# Antibody design against a bacterial DUF488 domain-containing protein

The target is a bacterial DUF488 domain-containing protein.

Target sequence: MLKLKRVYDGVSQQDGKRILVDGVWPRGIKKEDLEHDEWYKDIAPSADLRKWFDHDADKWEEFKKKYKKELKNQKELVDKIKEDADGHNVTLLYAAKETEHNQAVVIKEYIDGK

Starting antibody Fv, numbered sequentially along each chain: VH: QVQLQESGPGLVKPSETLSLTCTVSGFSVRLNRLHWVRQAPGKGLEWLGVIENGGTTYYNTPFTSRLTISVDTSKNQFSLKLSSVTAADTAVYYCARMRNRFFAHWGQGTLVTVSS VL: EIVLTQSPDFQSVTPKEKVTITCRASQSVSSYLHWYQQKPDQSPKLLIKHATTLESGIPSRFSGSGSGTDFTLTINSLEAEDAATYYCQQSDDYPFTFGQGTKLEIK

Structure prediction before any mutation:
């Protein structure tokens, strides 16, 4: 089962494999303080796309379309997440305060969708 | 630099409560899973339980009725209470920090003897 | 509960020899199997994490292999300082468990 969680929230054994999907390290957390199994830095939106979006809710639908195009070029990482989530819990970790409009939501939609 | 240090009474009477504190530095108890492990003299390692950073606890089956693990985020400490102790609870008690599913950092351990 | 069974329980070994310690899990633990070294009156020390990954600062003569249920710790050329007790530990599911330990002594 593929789950989403902010890096600032509590760790649970039920999180399963914990994968950070931010392009930069979360602010305010030392690298040794974040419990994570992997940092898939390259799955994150490109720097240009992230700067353009800047968490603007009015750009959300266009952001999803653009980011899903970028995810097509990250097939290796996407396939690893799909494989790990088959029969096990996998949690995508993100730093953004916005829980509904972030890259982790799009990754989950991409994997769950067609 | 990450450090963990156990503290508490080294001698506890039977039927009383064993109480230990782990003081940590170099990391925050808030973002970490914190465990207690013990080792009876001449014996192997025994996992006691964990407090997850949301406050949820999980205890090894033999200890579910006697064990309490708690955290004090303002002091950057976590603690162990084990009630109704017997001689079988004599052990070296370790606090440990889990990182990426392994015990990366251990305290020095403290011997607790249960004796009249 | 996941039971970890180590073999052997005890081994007396000569320096420079290759030493192999096995750990068998009662059910699959994936790669969530770790190896620790414990010397007398000391805390356990992490050697190998996630079955095969050498911890920083650990000599390269130590290596780990396996996945699922069968795991091996290897010391390729034993040194006198390697006399210790070795434990495997699984973190796949609560309660976390340790193997019973393997004590290595120097002849």

All structures and effects on binding here are a prediction model's presumably reasonable guesses, and none is a measurement.

## The heavy-chain loops around target V11 to Q13

Problem 1. What do heavy-chain R33K, E52D and G54T do to the starting design, our first template?

Solution. They make it a far poorer predicted binder. In the template, heavy-chain R33 rests on target V11, hydrogen-bonds to Q13 and forms a salt bridge with E35. Heavy-chain E52 hydrogen-bonds to target S12 and the Q13 backbone, while heavy-chain G54 has no stable contact. The variant cannot be placed reliably. Lysine and aspartate keep the charges but may lack the necessary reach, although threonine could also be responsible.

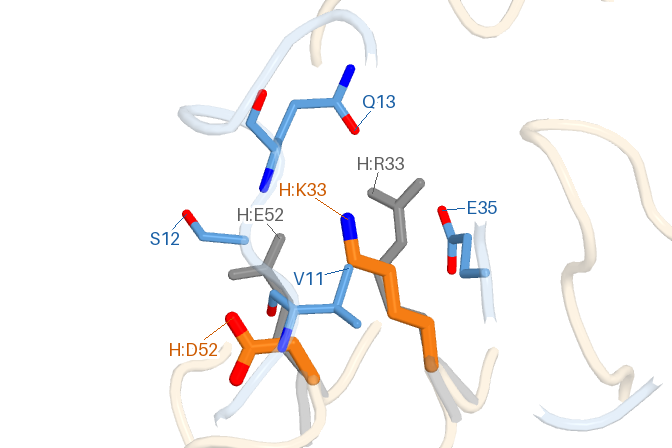
Heavy-chain R33K and E52D, overlaid on the template's pose near target V11, S12, Q13 and E35, with old side chains gray, new ones orange and target residues blue. Dashes in these pictures mark polar contacts in a single prediction; the text follows the consensus of the predictions, so the two can differ.

Problem 2. How does the template respond to heavy-chain G54K and R101K with light-chain Y94F?

Solution. Predicted binding is about the same, so the template stays. Heavy-chain R101 only skims the target, whereas K101 hydrogen-bonds to the target G16 backbone and pairs with the negative charge of D37. Heavy-chain K54 grazes target D9, and light-chain F94 lies against target Q13 as the tyrosine does. New contacts need not add up to a gain.

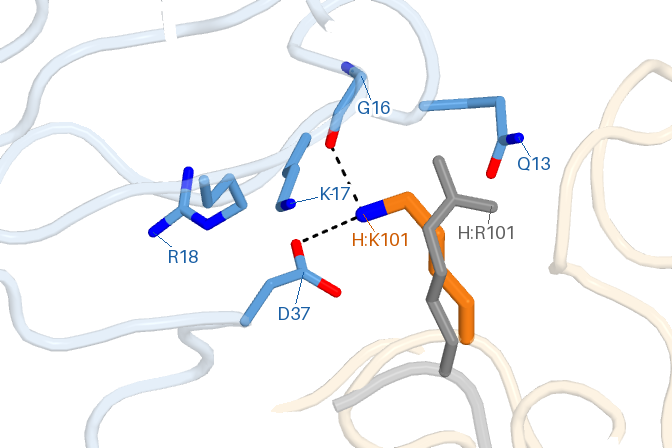
Heavy-chain R101K beside target Q13, G16, K17, R18 and D37.

## The light-chain loops and their heavy-chain neighbours

Problem 3. What follows from light-chain Y32K alone?

Solution. The variant is a poorer predicted binder and is dropped. The tyrosine, in CDR-L1, brushes target K17 and D37; with lysine, the pose becomes uncertain. Losing the ring, or bringing a positive charge near target K17, may outweigh any attraction to D37.

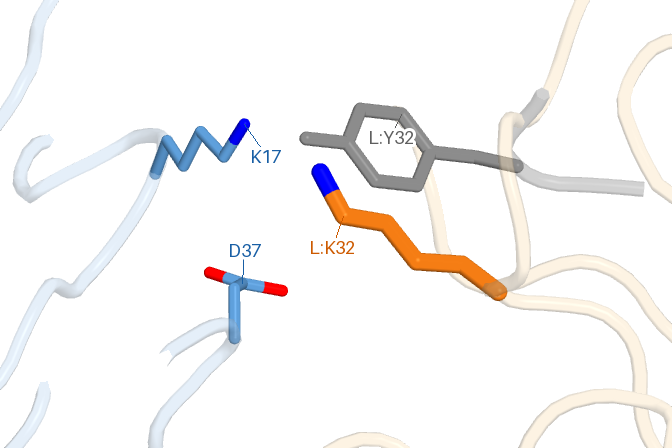
Light-chain Y32K near target K17 and D37.

Problem 4. How does heavy-chain M98H, in CDR-H3, fare?

Solution. A much poorer predicted binder results, so methionine stays. It makes only glancing contact with target E35, yet histidine leaves no dependable pose. That contact does not explain so large a loss; perhaps the flexible, nonpolar methionine supports the loop's shape.

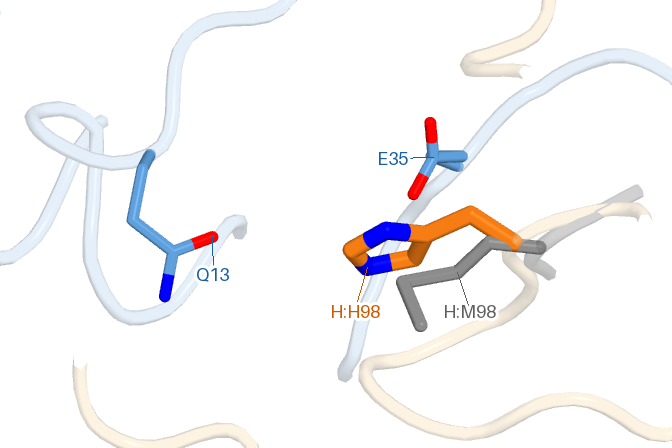
Heavy-chain M98H with target Q13 and E35.

Problem 5. What is the effect of light-chain D93N, in CDR-L3?

Solution. This is a comparable predicted binder, and the template is unchanged. Aspartate and asparagine both just reach target Q13. They are similar in shape, so the negative charge seems to matter little.

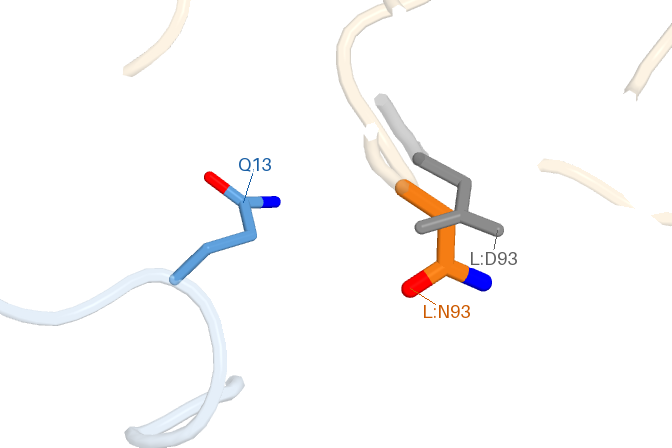
Light-chain D93N beside target Q13.

Problem 6. What about light-chain D93P at the same position?

Solution. Proline gives a far poorer predicted binder and is discarded. The faint contact with target Q13 gives way to an unsettled pose. Since asparagine is tolerated, the likelier cause is proline's constraint on the backbone, right beside light-chain D92, whose backbone hydrogen-bonds to target Q13.

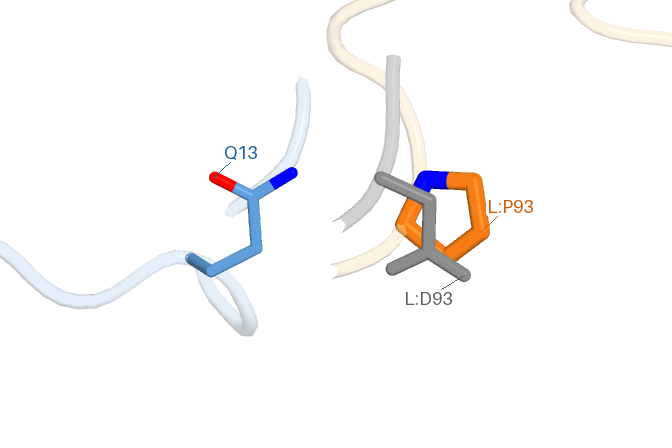
Light-chain D93P beside target Q13.

Problem 7. How does light-chain F96L compare with the template?

Solution. It is a poorer predicted binder, so phenylalanine remains. The ring packs against target Q13, and the leucine variant has no trustworthy placement. A broad, flat face may support the glutamine better than a smaller, branched side chain.

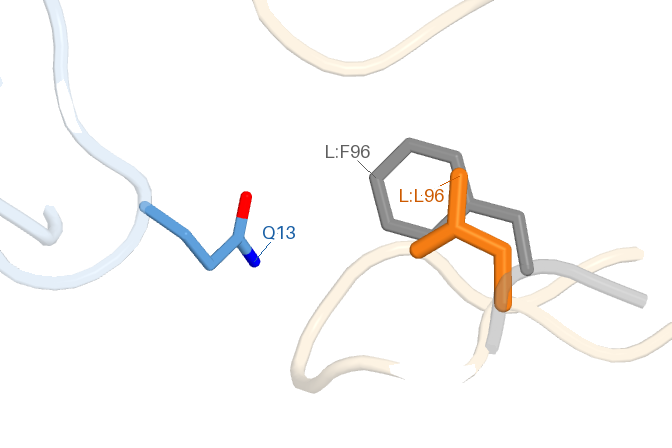
Light-chain F96L next to target Q13.

Problem 8. What happens when heavy-chain L31W and R33F join light-chain Y94N?

Solution. Together they yield a far poorer predicted binder, and none is kept. In the template, heavy-chain L31 lightly touches target V7, Y8, V11, I29 and D33, heavy-chain R33 makes polar contacts with target Q13 and E35, and light-chain Y94 leans on target Q13. The variant finds no convincing pose. Crowding in CDR-H1 and loss of the light-chain ring are both plausible causes, which this step cannot separate.

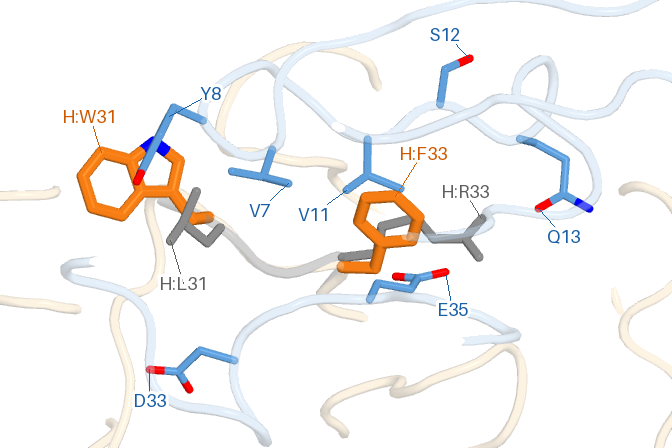
Heavy-chain R33F and L31W, overlaid on the template's pose among target V7, Y8, V11, Q13, D33 and E35.

## The target's E32 to D37 stretch and the interface rim

Problem 9. What does heavy-chain R99F do in CDR-H3?

Solution. It makes a better predicted binder, which becomes the template. Arginine packs only against target E32, while phenylalanine lies along E32, D33, L34 and E35, where a helix runs into a loop. The backbone of heavy-chain N100 also gains a hydrogen bond to target E35. Although this stretch is acidic, broad packing appears to suit the position better than a positive charge.

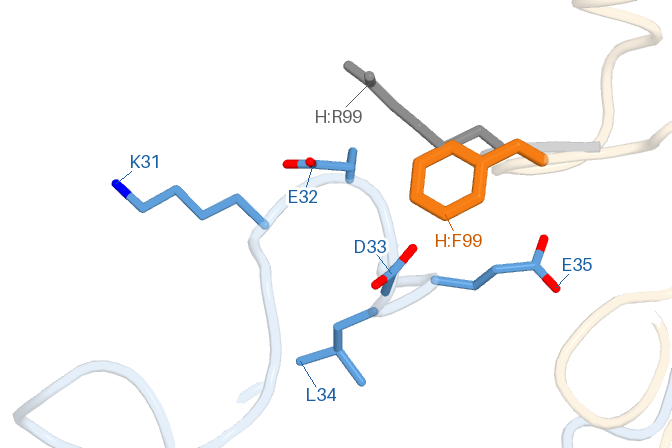
Heavy-chain R99F alongside target K31, E32, D33, L34 and E35.

Problem 10. Where do heavy-chain L34A, G54P and N100F leave the design?

Solution. It is a similar predicted binder, and the changes are not adopted. Heavy-chain N100 hydrogen-bonds to target E35 and the H36 backbone; F100 packs against those residues instead. Heavy-chain positions 34 and 54 have no lasting target contact either way. Elsewhere, heavy-chain L31 settles on target Y8, and heavy-chain N32 hydrogen-bonds to target D33. Gains and losses may cancel.

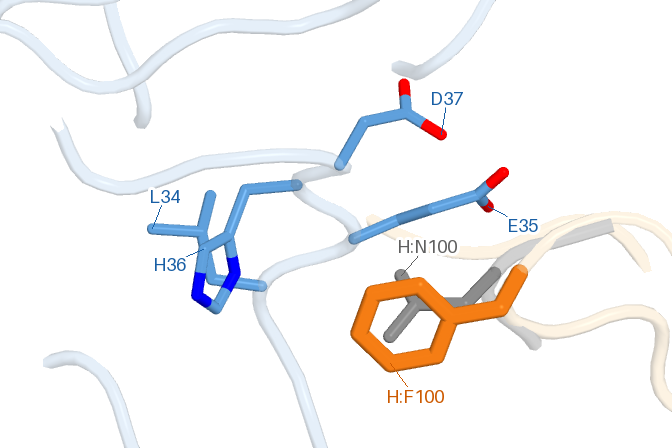
Heavy-chain N100F with target L34, E35, H36 and D37.

Problem 11. What comes of heavy-chain Y58F, in CDR-H2?

Solution. The variant is neither a better nor a poorer predicted binder, so tyrosine stays. Removing the hydroxyl ends a marginal contact with target Q14, which apparently contributes little.

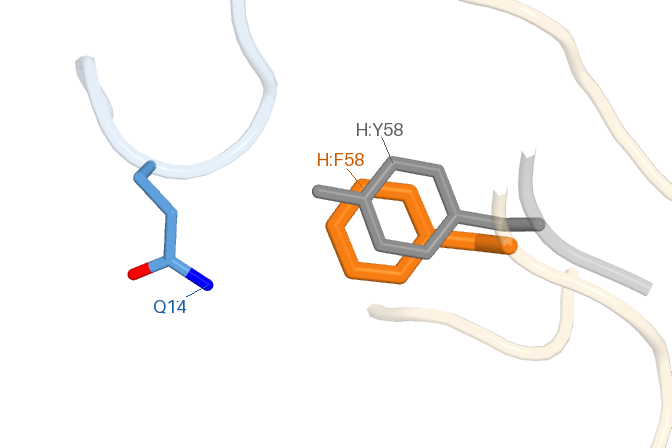
Heavy-chain Y58F near target Q14.

## Across the site, from target Y8 to D37

Problem 12. How do heavy-chain R33N and N100L work out with light-chain D92Y?

Solution. This combination is a far poorer predicted binder and is set aside. All the replaced residues make polar contacts: heavy-chain R33 with target Q13 and E35, heavy-chain N100 with target E35 and H36, and the light-chain D92 backbone with target Q13. The variant's placement is too uncertain to show which change matters.

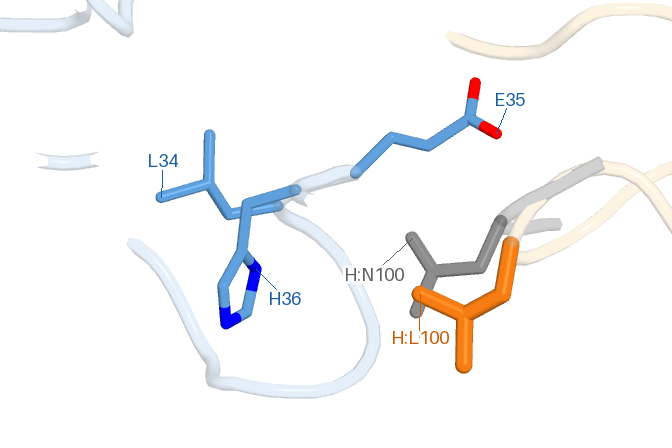
Heavy-chain N100L, overlaid on the template's pose beside target L34, E35 and H36.

Problem 13. What if heavy-chain R33N comes with heavy-chain V29I and light-chain S31N?

Solution. Predicted binding holds level, and the template stands. Heavy-chain N33 trades arginine's contacts, including the salt bridge to target E35, for a hydrogen bond to the target V11 backbone. The other changed positions make no steady contact before or after. The salt bridge therefore looks dispensable in this setting.

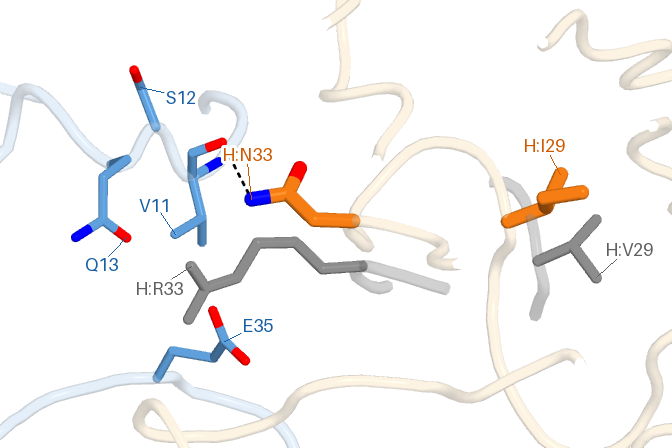
Heavy-chain R33N and V29I with target V11, S12, Q13 and E35.

Problem 14. What results from heavy-chain V29I, N100L and A104D?

Solution. The design is a far better predicted binder, and all three changes enter the template. Heavy-chain L100 keeps the backbone hydrogen bond to target E35 and exchanges the bond to H36 for packing along E35, H36 and D37. Heavy-chain I29 and D104, like their predecessors, have no stable target contact.

CDR-H1 contacts also change: heavy-chain L31 packs against target Y8, heavy-chain N32 hydrogen-bonds to target E35 and the D33 backbone, and heavy-chain R33 loses its salt bridge. Leucine's nonpolar surface may fit this stretch well, but the step does not isolate it, and its companions could act indirectly.

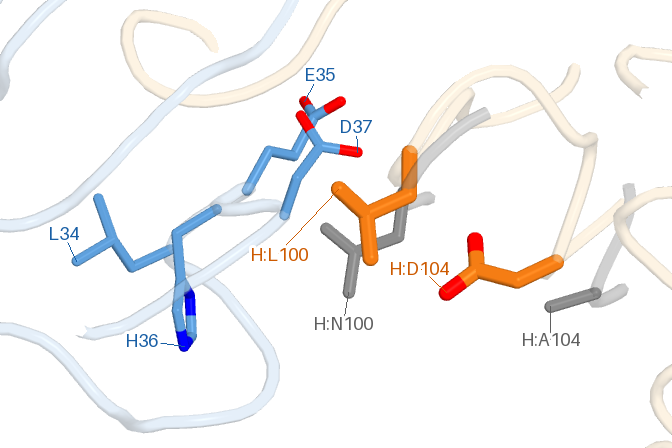
Heavy-chain N100L and A104D with target L34, E35, H36 and D37.

Problem 15. How does this template take heavy-chain R33N and G54P with light-chain D92Y?

Solution. A better predicted binder emerges and becomes the template. Heavy-chain N33 hydrogen-bonds to the target V11 backbone, replacing arginine's contacts with V11 and Q13. Light-chain Y92 preserves the backbone bond to target Q13, heavy-chain P54 makes no steady contact, and heavy-chain R30 gains a hydrogen bond to the target Y8 backbone. No single change can take the credit.

Every change from step 12 is now present, joined by heavy-chain V29I, G54P and A104D. Residues without a steady hold on the target thus seem to influence what the contacting positions accept.

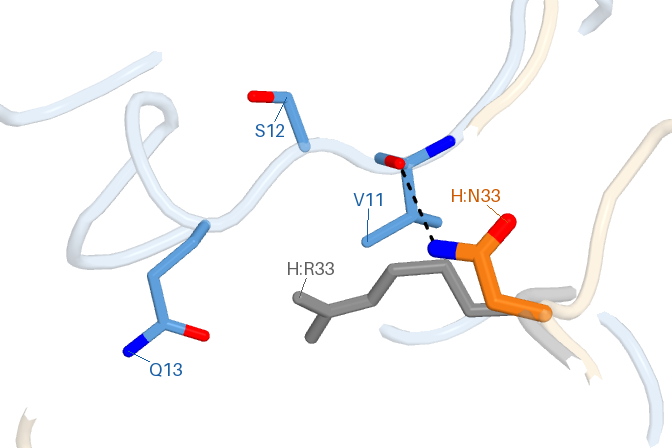
Heavy-chain R33N beside target V11, S12 and Q13.

Problem 16. What do heavy-chain L31P and L100F do together with light-chain Y94L?

Solution. They produce a much poorer predicted binder and are not retained. Heavy-chain F100 and light-chain L94 keep their predecessors' contacts, but heavy-chain P31 loses the packing against target Y8 and I29 and merely grazes V11. The pose shifts: heavy-chain R30 loses its bond to target Y8, and heavy-chain N32 moves from target D33 and E35 to V11 and Q13. Proline may distort CDR-H1, though the other changes could contribute.

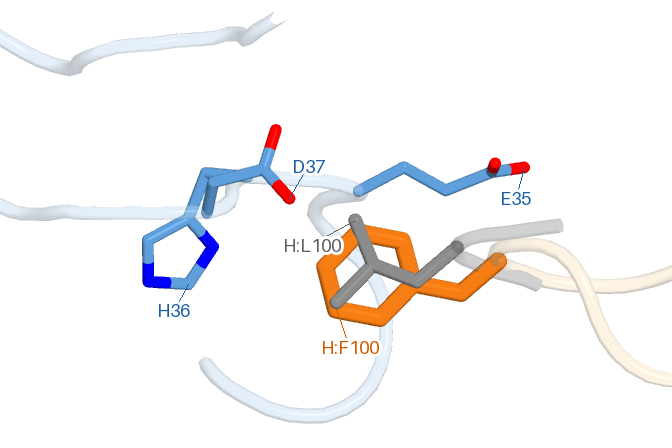
Heavy-chain L100F with target E35, H36 and D37.

## The whole interface

The best design comes from step 15 and is a far better predicted binder than the start, with a confidently modelled interface. It carries heavy-chain V29I, R33N, G54P, R99F, N100L and A104D, plus light-chain D92Y.

Final sequence: VH: QVQLQESGPGLVKPSETLSLTCTVSGFSIRLNNLHWVRQAPGKGLEWLGVIENPGTTYYNTPFTSRLTISVDTSKNQFSLKLSSVTAADTAVYYCARMFLRFFDHWGQGTLVTVSS VL: EIVLTQSPDFQSVTPKEKVTITCRASQSVSSYLHWYQQKPDQSPKLLIKHATTLESGIPSRFSGSGSGTDFTLTINSLEAEDAATYYCQQSYDYPFTFGQGTKLEIK

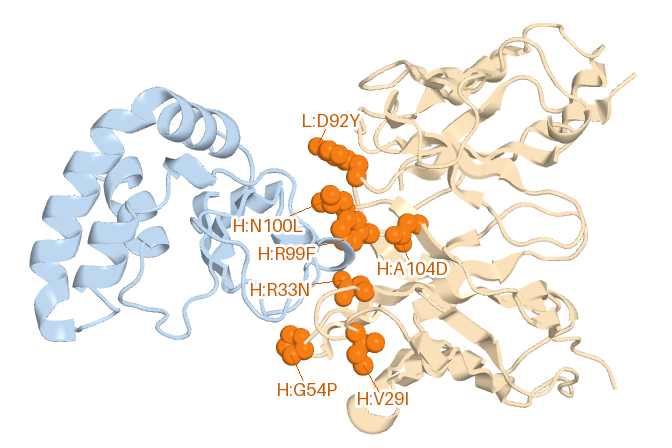
The final complex, with the target pale blue, the binder pale orange and side chains that differ from the start as orange spheres.

Along target E32 to D37, the predictions favor nonpolar packing: an aromatic ring at heavy-chain 99 and, less directly established, leucine at 100. Beside them, heavy-chain N32 hydrogen-bonds to target D33 and E35, while positively charged heavy-chain R101 engages target D37 and the G16 backbone.

Along target Y8 to Q13, they favor heavy-chain L31 and N53 for packing, with polar heavy-chain R30, N33 and E52 bonding to the target's backbone. Target Q13 is held by the backbones of light-chain S91 and Y92 and by aromatic rings at light-chain 94 and 96.

The predictions disfavor light-chain Y32K, D93P and F96L and heavy-chain M98H. Less certainly, they argue against proline or tryptophan at heavy-chain 31 and against shortening heavy-chain E52, all tested only alongside other changes. They also favor keeping heavy-chain I29, P54 and D104 with the final contact residues, which make a far poorer predicted binder without them.